User: The target is an RNA-binding protein from Bacteroidota, possibly a single domain of it: MKPQTTKLPPRVVIFPKDVENITGRRGRTARKLLQKIRDALGKSKNDFITVKEFCLFTGIDEELVKDFLHL

The starting nanobody, numbered sequentially along its chain, is: QWQLVESGGGLVQAGGSLRLSCTASGFTVSKYLMGWYRQTAGNEREWVAFIFGNSEILYADSVKGRFTISRDNAKNTVYLQMNSLKPEDTAVYYCAAFESNFTLRFHWGQGTPVTVSS

Predicted complex (target, then binder):
């Protein structure tokens, strides 16, 4: 085990930058996609979207998405 | 054209059961995100249950353990089995479908009213 850092766990939430990296879409489109998922789930505009929620709604394989969430 | 037709709503006493049906035309239900929403007077529609193209299912906390979403691909139909109904479940229930994974545009049915009497 390393003295200060170990294997970083994958993030559990998706931010607009993650959507840009995963899909190649620009920031406005990325934010709109996440907002549509919030709207479908009745979340407020400041609520987080989890990796699972993003993958379920977009149909993107969760294992592929996790590759973009390592630090 | 994508069309969704709900049926099975009605009046039922608390503790009873109803089964809602949503028959789709113009697309194949197994390929798309399907779901149920409900709306009470003066409020926004709230999601109840989703069944995704990969067959995973999500339920709203308020219905978990009482409602079951399912689909019958041969009939191109999605169901909502509602058990242990409460007066708070009184609403108009809408079937919904997404056109595309990235647009997330909803298509809605006309709604089927459910009234749960105490």
């Amino acid at each position: 085990m390393k003295p200060q850092t170990t294997k970083l766990p994958p993030r559990v939430v998706i931010f607009p930058k993650d959507v840009e990296n995963i899909t190649g879409r620009r920031g406005r489109t990325a934010r709109k996609l996440l907002q549509k998922i919030r709207d479908a789930l009745g979340k407020s505009k400041n609520d987080f979207i989890t990796v699972k929620e993003f993958c379920l709604f977009t149909g993107i394989d969760e294992e592929l998405v996790k590759d973009f969430l390592h630090l | 054209q994508w069309q969704l037709v709900e049926s099975g709503g009605g009046l039922v006493q608390a503790g009873g059961s109803l089964r809602l049906s949503c028959t789709a035309s113009g697309f194949t239900v197994s390929k798309y995100l399907m779901g149920w929403y409900r709306q009470t007077a003066g409020n926004e529609r709230e999601w109840v249950a989703f069944i995704f193209g990969n067959s995973e299912i999500l339920y709203a906390d308020s219905v978990k353990g009482r409602f079951t979403i399912s689909r019958d691909n041969a009939k191109n139909t999605v169901y909502l089995q509602m058990n242990s109904l409460k007066p708070e479940d009184t609403a108009v229930y809408y079937c919904a479908a997404f056109e595309s994974n990235f647009t997330l545009r909803f298509h809605w049915g006309q709604g089927t009213p459910v009234t749960v009497s105490s």

Advisor: All structures and outcomes here are computed predictions, with no experiment to confirm them.

User: What does F50I/L104D do to the nanobody?

Advisor: It is predicted to bind worse. In the starting design, binder F50 in CDR2 rests against target A40, L41 and F57, while L104 in CDR3 meets target L33, K36, I37 and F57. The variant cannot be placed reliably. Both substitutions may disturb hydrophobic packing, but this pair does not separate their effects.

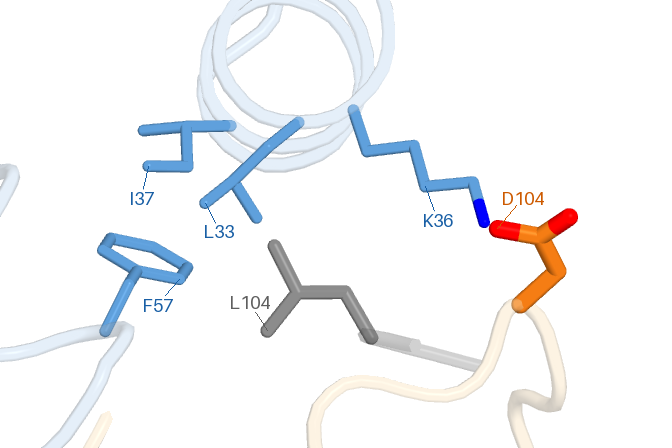
L104D is overlaid on the earlier pose near target L33, K36, I37 and F57, with the old side chain gray, the new one orange and target residues blue. Here and below, any dashes link polar atoms that lie close in one sampled model; a bond that most other predictions lack is treated as absent in the text.

User: And L104D alone?

Advisor: That is expected to hurt greatly, and again no dependable pose emerges. Aspartate would put a charge among the largely nonpolar groups that leucine covers, and the cost of shedding its water probably outweighs any attraction to target K36. The starting design remains the current lead.

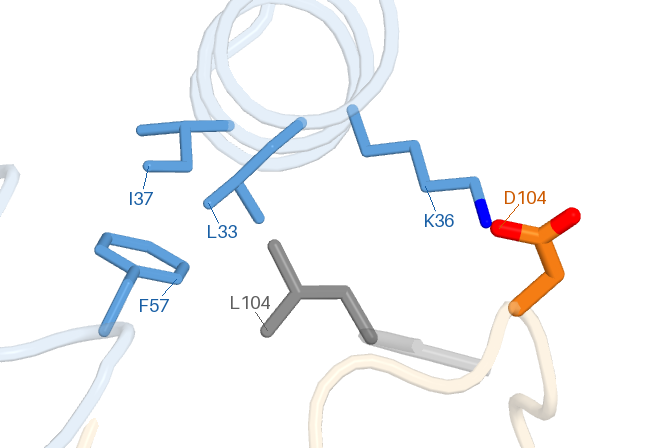
L104D is overlaid on the earlier pose beside target L33, K36, I37 and F57.

User: What about L33V in the binder's CDR1?

Advisor: This variant is predicted to bind better and becomes the current lead. Leucine and valine both touch target F57, so no new partner explains the gain. A shorter side chain may let that ring settle more comfortably against the binder.

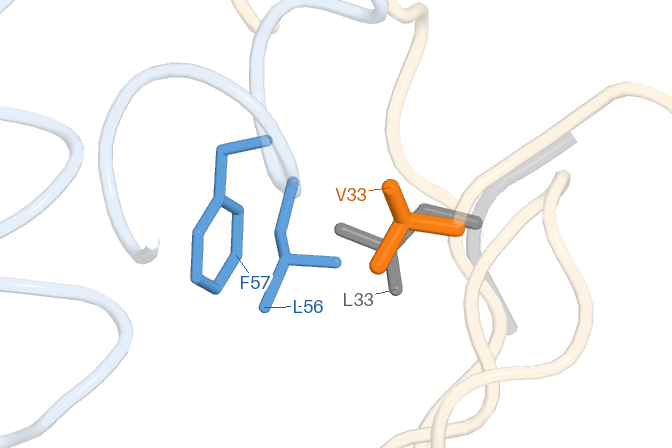
L33V is shown with target L56 and F57.

User: With V33 in place, how does F52M fare?

Advisor: It is expected to be a much weaker binder. F52 in CDR2 lies against target L56 and F57, whereas methionine keeps only L56. Binder V33 and F50 pick up contact with target L56, but binder E56 loses its salt bridge to target K52 and sits near the like-charged target E62. The flat ring may help position this whole loop.

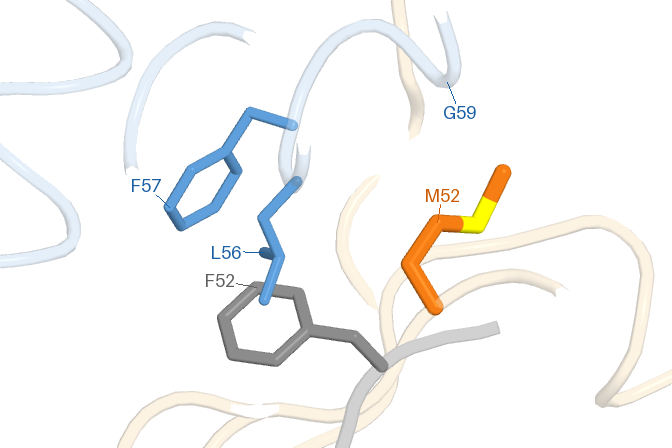
F52M is shown with target L56, F57 and G59.

User: What happens with N54V/L58F?

Advisor: The pair is predicted to bind far worse. In CDR2, N54 only grazes target L56, and L58 brushes target L41 and L56. Such light contacts do not explain the loss, and the variant has no reliable pose to inspect.

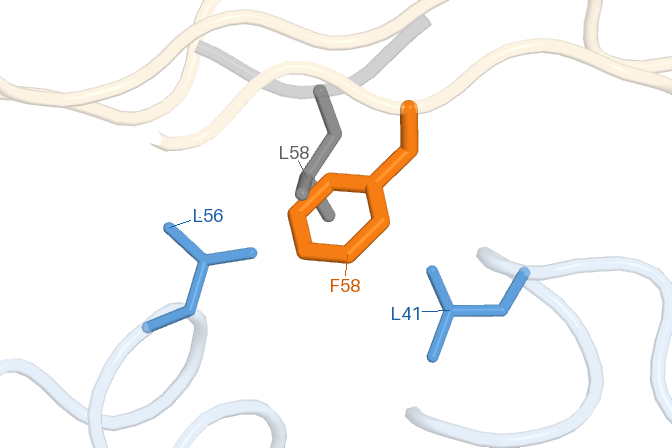
L58F is shown with target L41 and L56.

User: How about F52H/L58I?

Advisor: These substitutions are expected to hurt. Histidine keeps target L56 but gives up F57, while isoleucine settles against target K52 and L56. Binder F50 trades target A40 for L56, binder N101 gains a hydrogen bond to the target T58 backbone, and binder F102 leaves target T23. The smaller, more polar ring may suit this patch poorly, though its effect is not isolated.

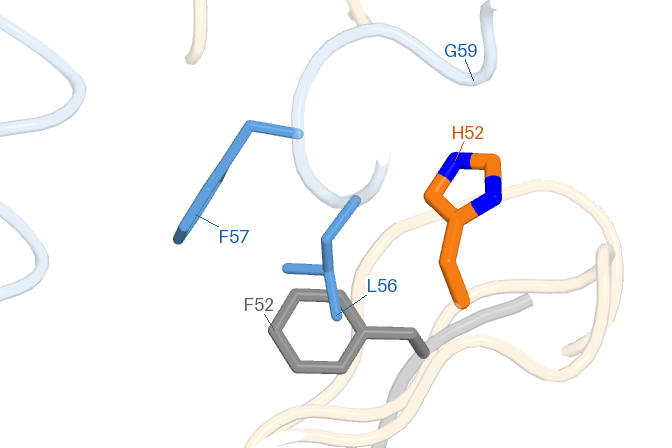
F52H is shown with target L56, F57 and G59.

User: What does S55G/S100I do?

Advisor: It is expected to be a stronger binder, and both substitutions join V33 in the current lead. In CDR3, S100 hardly reaches target F57 and T58, whereas isoleucine presses against both. Binder position 55 has no lasting contact either way. Binder F106 gains target K36 and D39, although F102 loses target T23, L104 loses target I37, and T103 loses its backbone hydrogen bond to target K36. The added nonpolar surface is a plausible cause, but glycine could also help by relaxing CDR2.

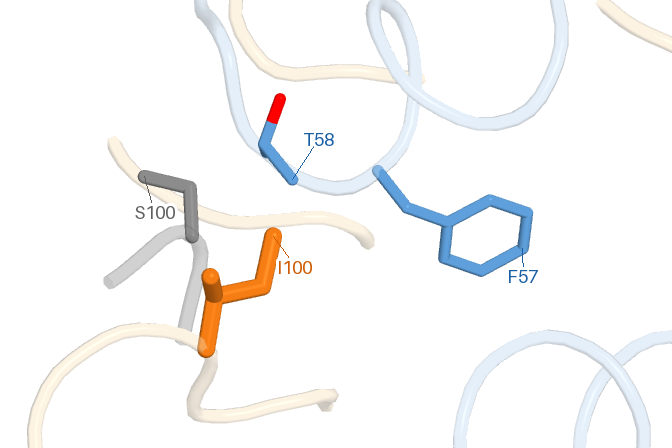
S100I is shown with target F57 and T58.

User: And V33M/N101D on that background?

Advisor: This variant is predicted to bind much worse. Methionine still touches target F57, and aspartate preserves the hydrogen bond from its own backbone to target R25. Binder F106 loses target D39, which explains little by itself. Crowding at 33 or a poorly placed charge at 101 could contribute.

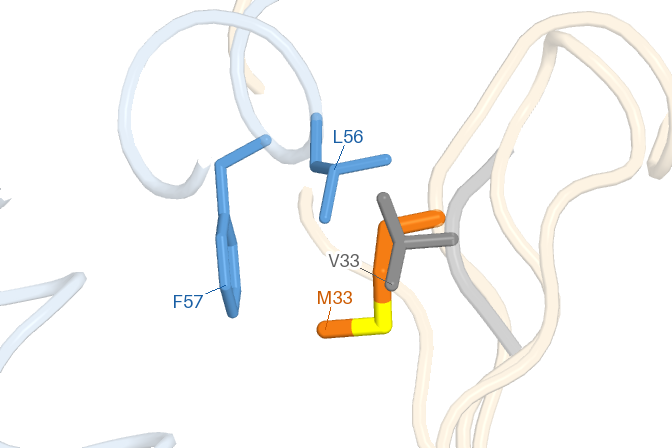
V33M is shown with target L56 and F57.

User: What comes of E56A/F106L?

Advisor: A weaker binder is expected. Binder E56 pairs with target K52 and leans on target L56; alanine loses the salt bridge and only skims that leucine. F106 in CDR3 covers target K36, D39 and A40, while its replacement finds no stable partner. Binder L104 gains target I37 and F57, apparently without making up the difference.

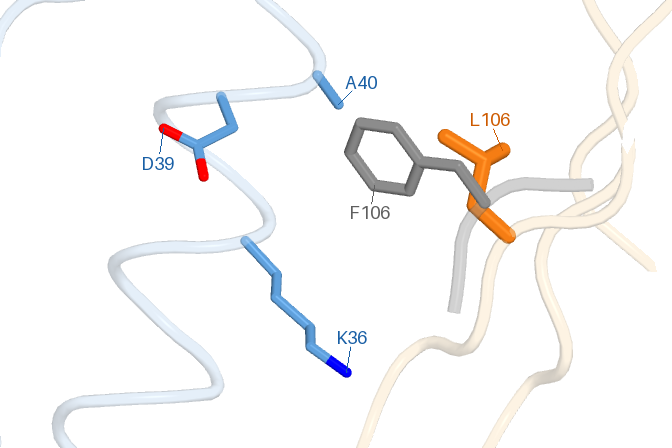
F106L is shown with target K36, D39 and A40.

User: What about a larger ring, F52W?

Advisor: It is predicted to bind far worse. Phenylalanine fits against target L56 and F57, but the tryptophan variant yields no trustworthy pose. Being aromatic seems insufficient here, and the double ring may be too bulky.

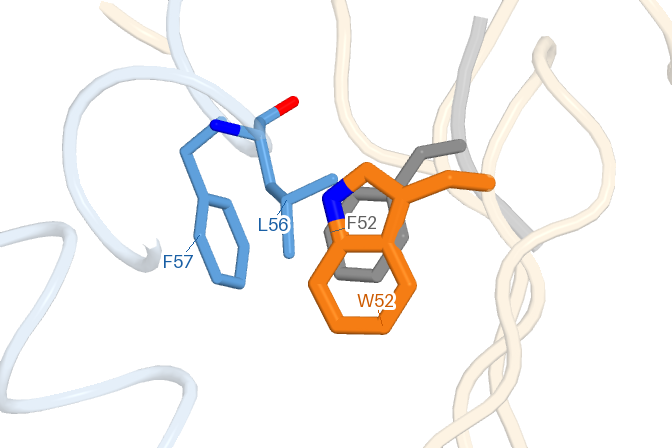
F52W is shown with target L56 and F57.

User: How does E56F/I100S compare?

Advisor: It is expected to hurt badly. Phenylalanine touches target K52 and L56 but cannot form glutamate's salt bridge. Returning to serine leaves only a faint touch on target F57 and T58, and binder F106 loses target K36 and D39. Charge pairing and CDR3 packing suffer together, so either may be responsible.

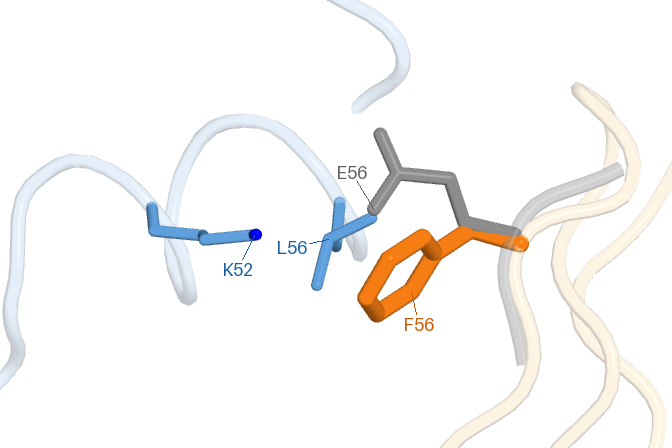
E56F is shown with target K52 and L56.

User: What does V33A/N101L do?

Advisor: This pair is predicted to bind better and is carried into the current lead. Alanine still reaches target F57. Leucine retains the hydrogen bond to target R25, which uses the binder's backbone, and adds hydrophobic contact with target I60. That contact, more room around F57, or both could explain the gain.

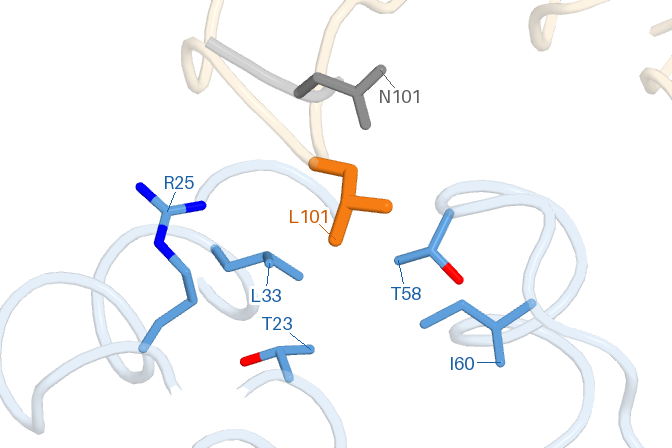
N101L is shown with target R25, T58 and I60.

User: And L104G/R105S?

Advisor: It is expected to be a weaker binder. In the current lead, L104 lies along target K32, L33 and K36. Glycine gives up that packing and makes a backbone hydrogen bond to K36 instead. Neither residue at binder position 105 holds a target contact, so the missing leucine is the likelier cause, though an indirect effect of R105S remains possible.

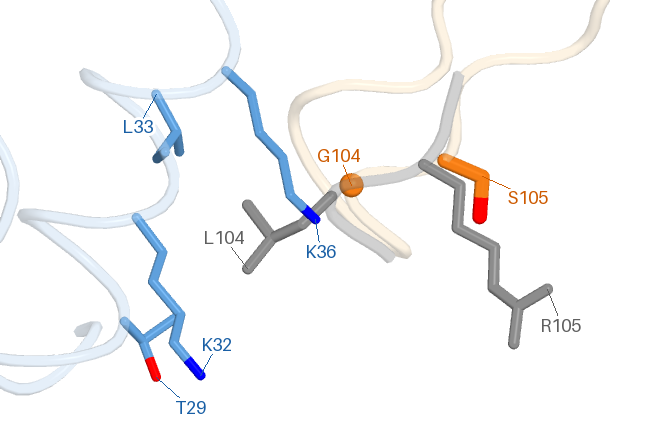
L104G/R105S is shown with target T29, K32, L33 and K36.

User: How does F52M behave in this lead?

Advisor: It is predicted to bind worse here too, though less severely. Methionine again keeps target L56 and loses F57, this time with no other contacts shifting. That supports the idea that the contact between the two phenylalanines matters.

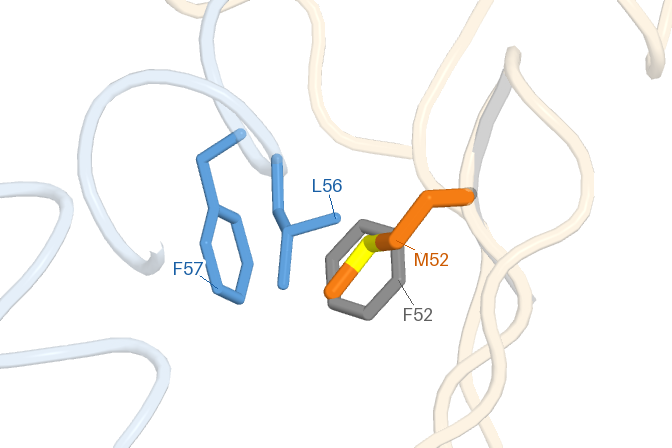
F52M is shown with target L56 and F57.

User: What about A33V/L101V?

Advisor: The combination is expected to hurt. V33 still meets target F57, and V101 keeps its backbone bond to target R25 but rests on target T58 instead of I60. Binder F98 loses target F57, while binder F50 gains target A40. Valine may be too short at 101, too large at 33, or both.

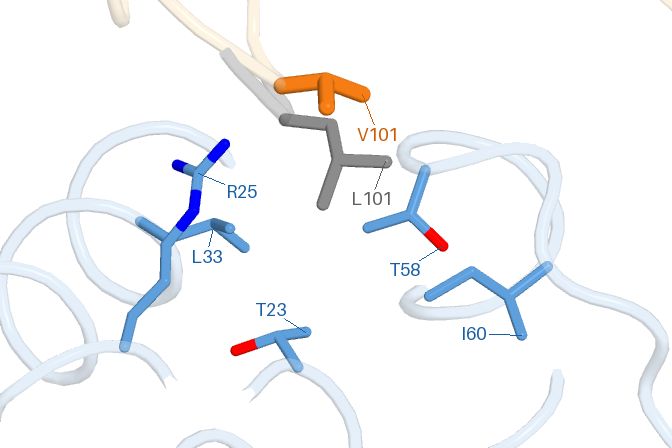
L101V is shown with target R25, T58 and I60.

User: What happens with F52V?

Advisor: A much weaker binder is expected. Like methionine and histidine, valine touches target L56 without retaining phenylalanine's contact with target F57. Hydrophobicity alone apparently cannot replace the ring's reach and shape.

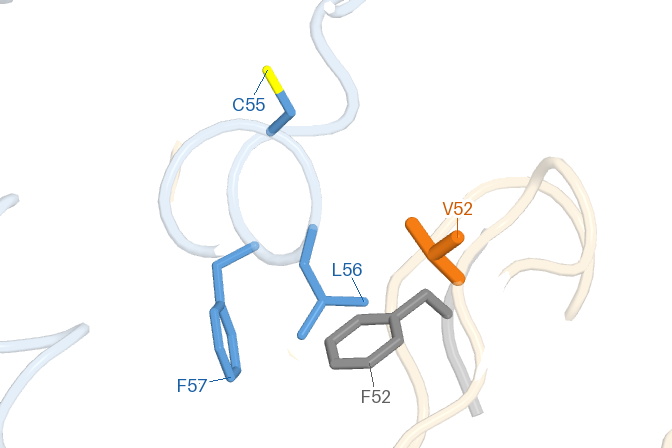
F52V is shown with target C55, L56 and F57.

User: And A33F/F106T?

Advisor: This variant is predicted to bind far worse. F33 keeps alanine's contact with target F57, but threonine merely grazes target K36 where F106 spans K36, D39 and A40. Binder Y37 and F98 also stop packing against target A40. Bulk at 33 may push the surfaces apart while the small residue at 106 leaves the helix uncovered.

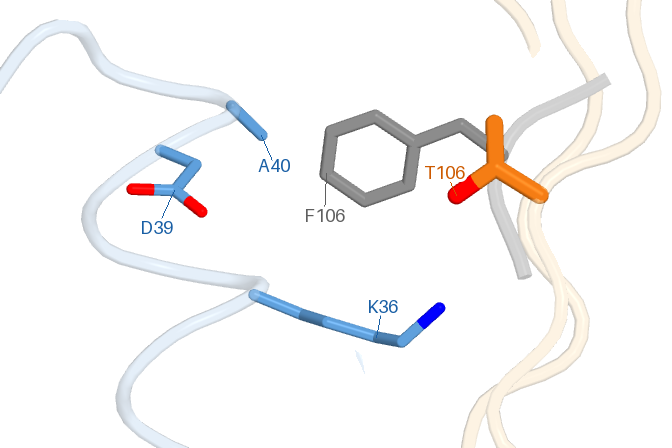
F106T is shown with target K36, D39 and A40.

User: How does F50T/F102Y fare?

Advisor: It is expected to hurt. Binder F50 sits against target L41 and F57, whereas threonine only brushes target A40 and L41. Framework W47 loses its hydrogen bond to the target L41 backbone, although binder L58 gains contact with that residue. Either ring at 102 scarcely reaches target R25, which makes F50T the more likely cause.

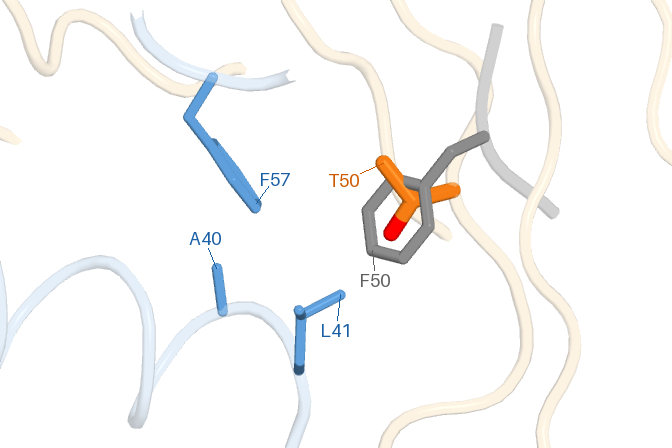
F50T is shown with target A40, L41 and F57.

User: What does L101I/F106Y do?

Advisor: It is predicted to bind worse. Tyrosine preserves the packing on target K36, D39 and A40 and adds hydrogen bonds to the K36 and A40 backbone. Isoleucine keeps its backbone bond to target R25 but, like valine, swaps target I60 for T58. Losing I60 may outweigh the new bonds, or burying the hydroxyl may cost more than they return.

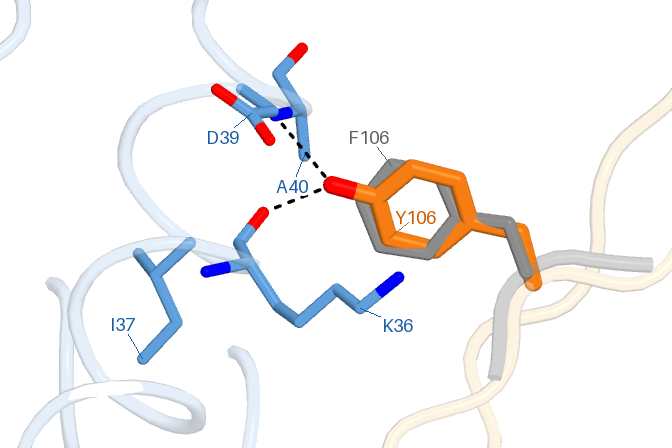
F106Y is shown with target K36, I37, D39 and A40.

User: Which design comes out best overall?

Advisor: The one carrying L33A/S55G/S100I/N101L, which is predicted to bind far better than the start and has a confidently modelled interface: QWQLVESGGGLVQAGGSLRLSCTASGFTVSKYAMGWYRQTAGNEREWVAFIFGNGEILYADSVKGRFTISRDNAKNTVYLQMNSLKPEDTAVYYCAAFEILFTLRFHWGQGTPVTVSS

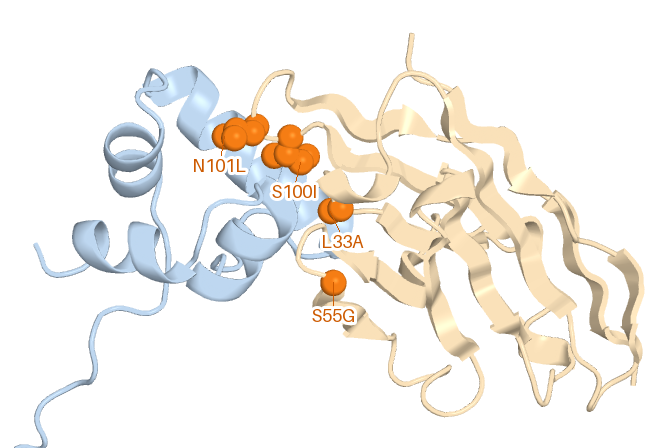
The whole final complex is shown with the target pale blue, the binder pale orange and side chains that differ from the start as orange spheres.

User: What does this target want from a binder?

Advisor: The predictions favor close hydrophobic packing around target L56 and F57. Binder F52 has the clearest support, since methionine, valine and tryptophan are each expected to hurt on their own. Binder F50 and F98 also contact target F57, and a small residue seems best at binder position 33, although only L33V tests that alone.

In CDR3, they favor nonpolar side chains with enough reach. In the final complex, I100 lies on target L33, L101 on target I60, L104 on target K32, L33 and K36, and F106 on target K36, D39 and A40. Most of these preferences come from paired substitutions, so individual credit is uncertain. Polar contacts complete the interface: binder E56 pairs with target K52, the L101 backbone bonds to target R25, and framework Y37 and W47, which no variant changes, bond to the target backbone at A40 and L41.

The predictions argue against aspartate at binder position 104 and against replacing F52. More tentatively, they disfavor bulk at 33, removing the rings at 50 or 106, losing the negative charge at 56, beta-branched residues at 101 and glycine at 104.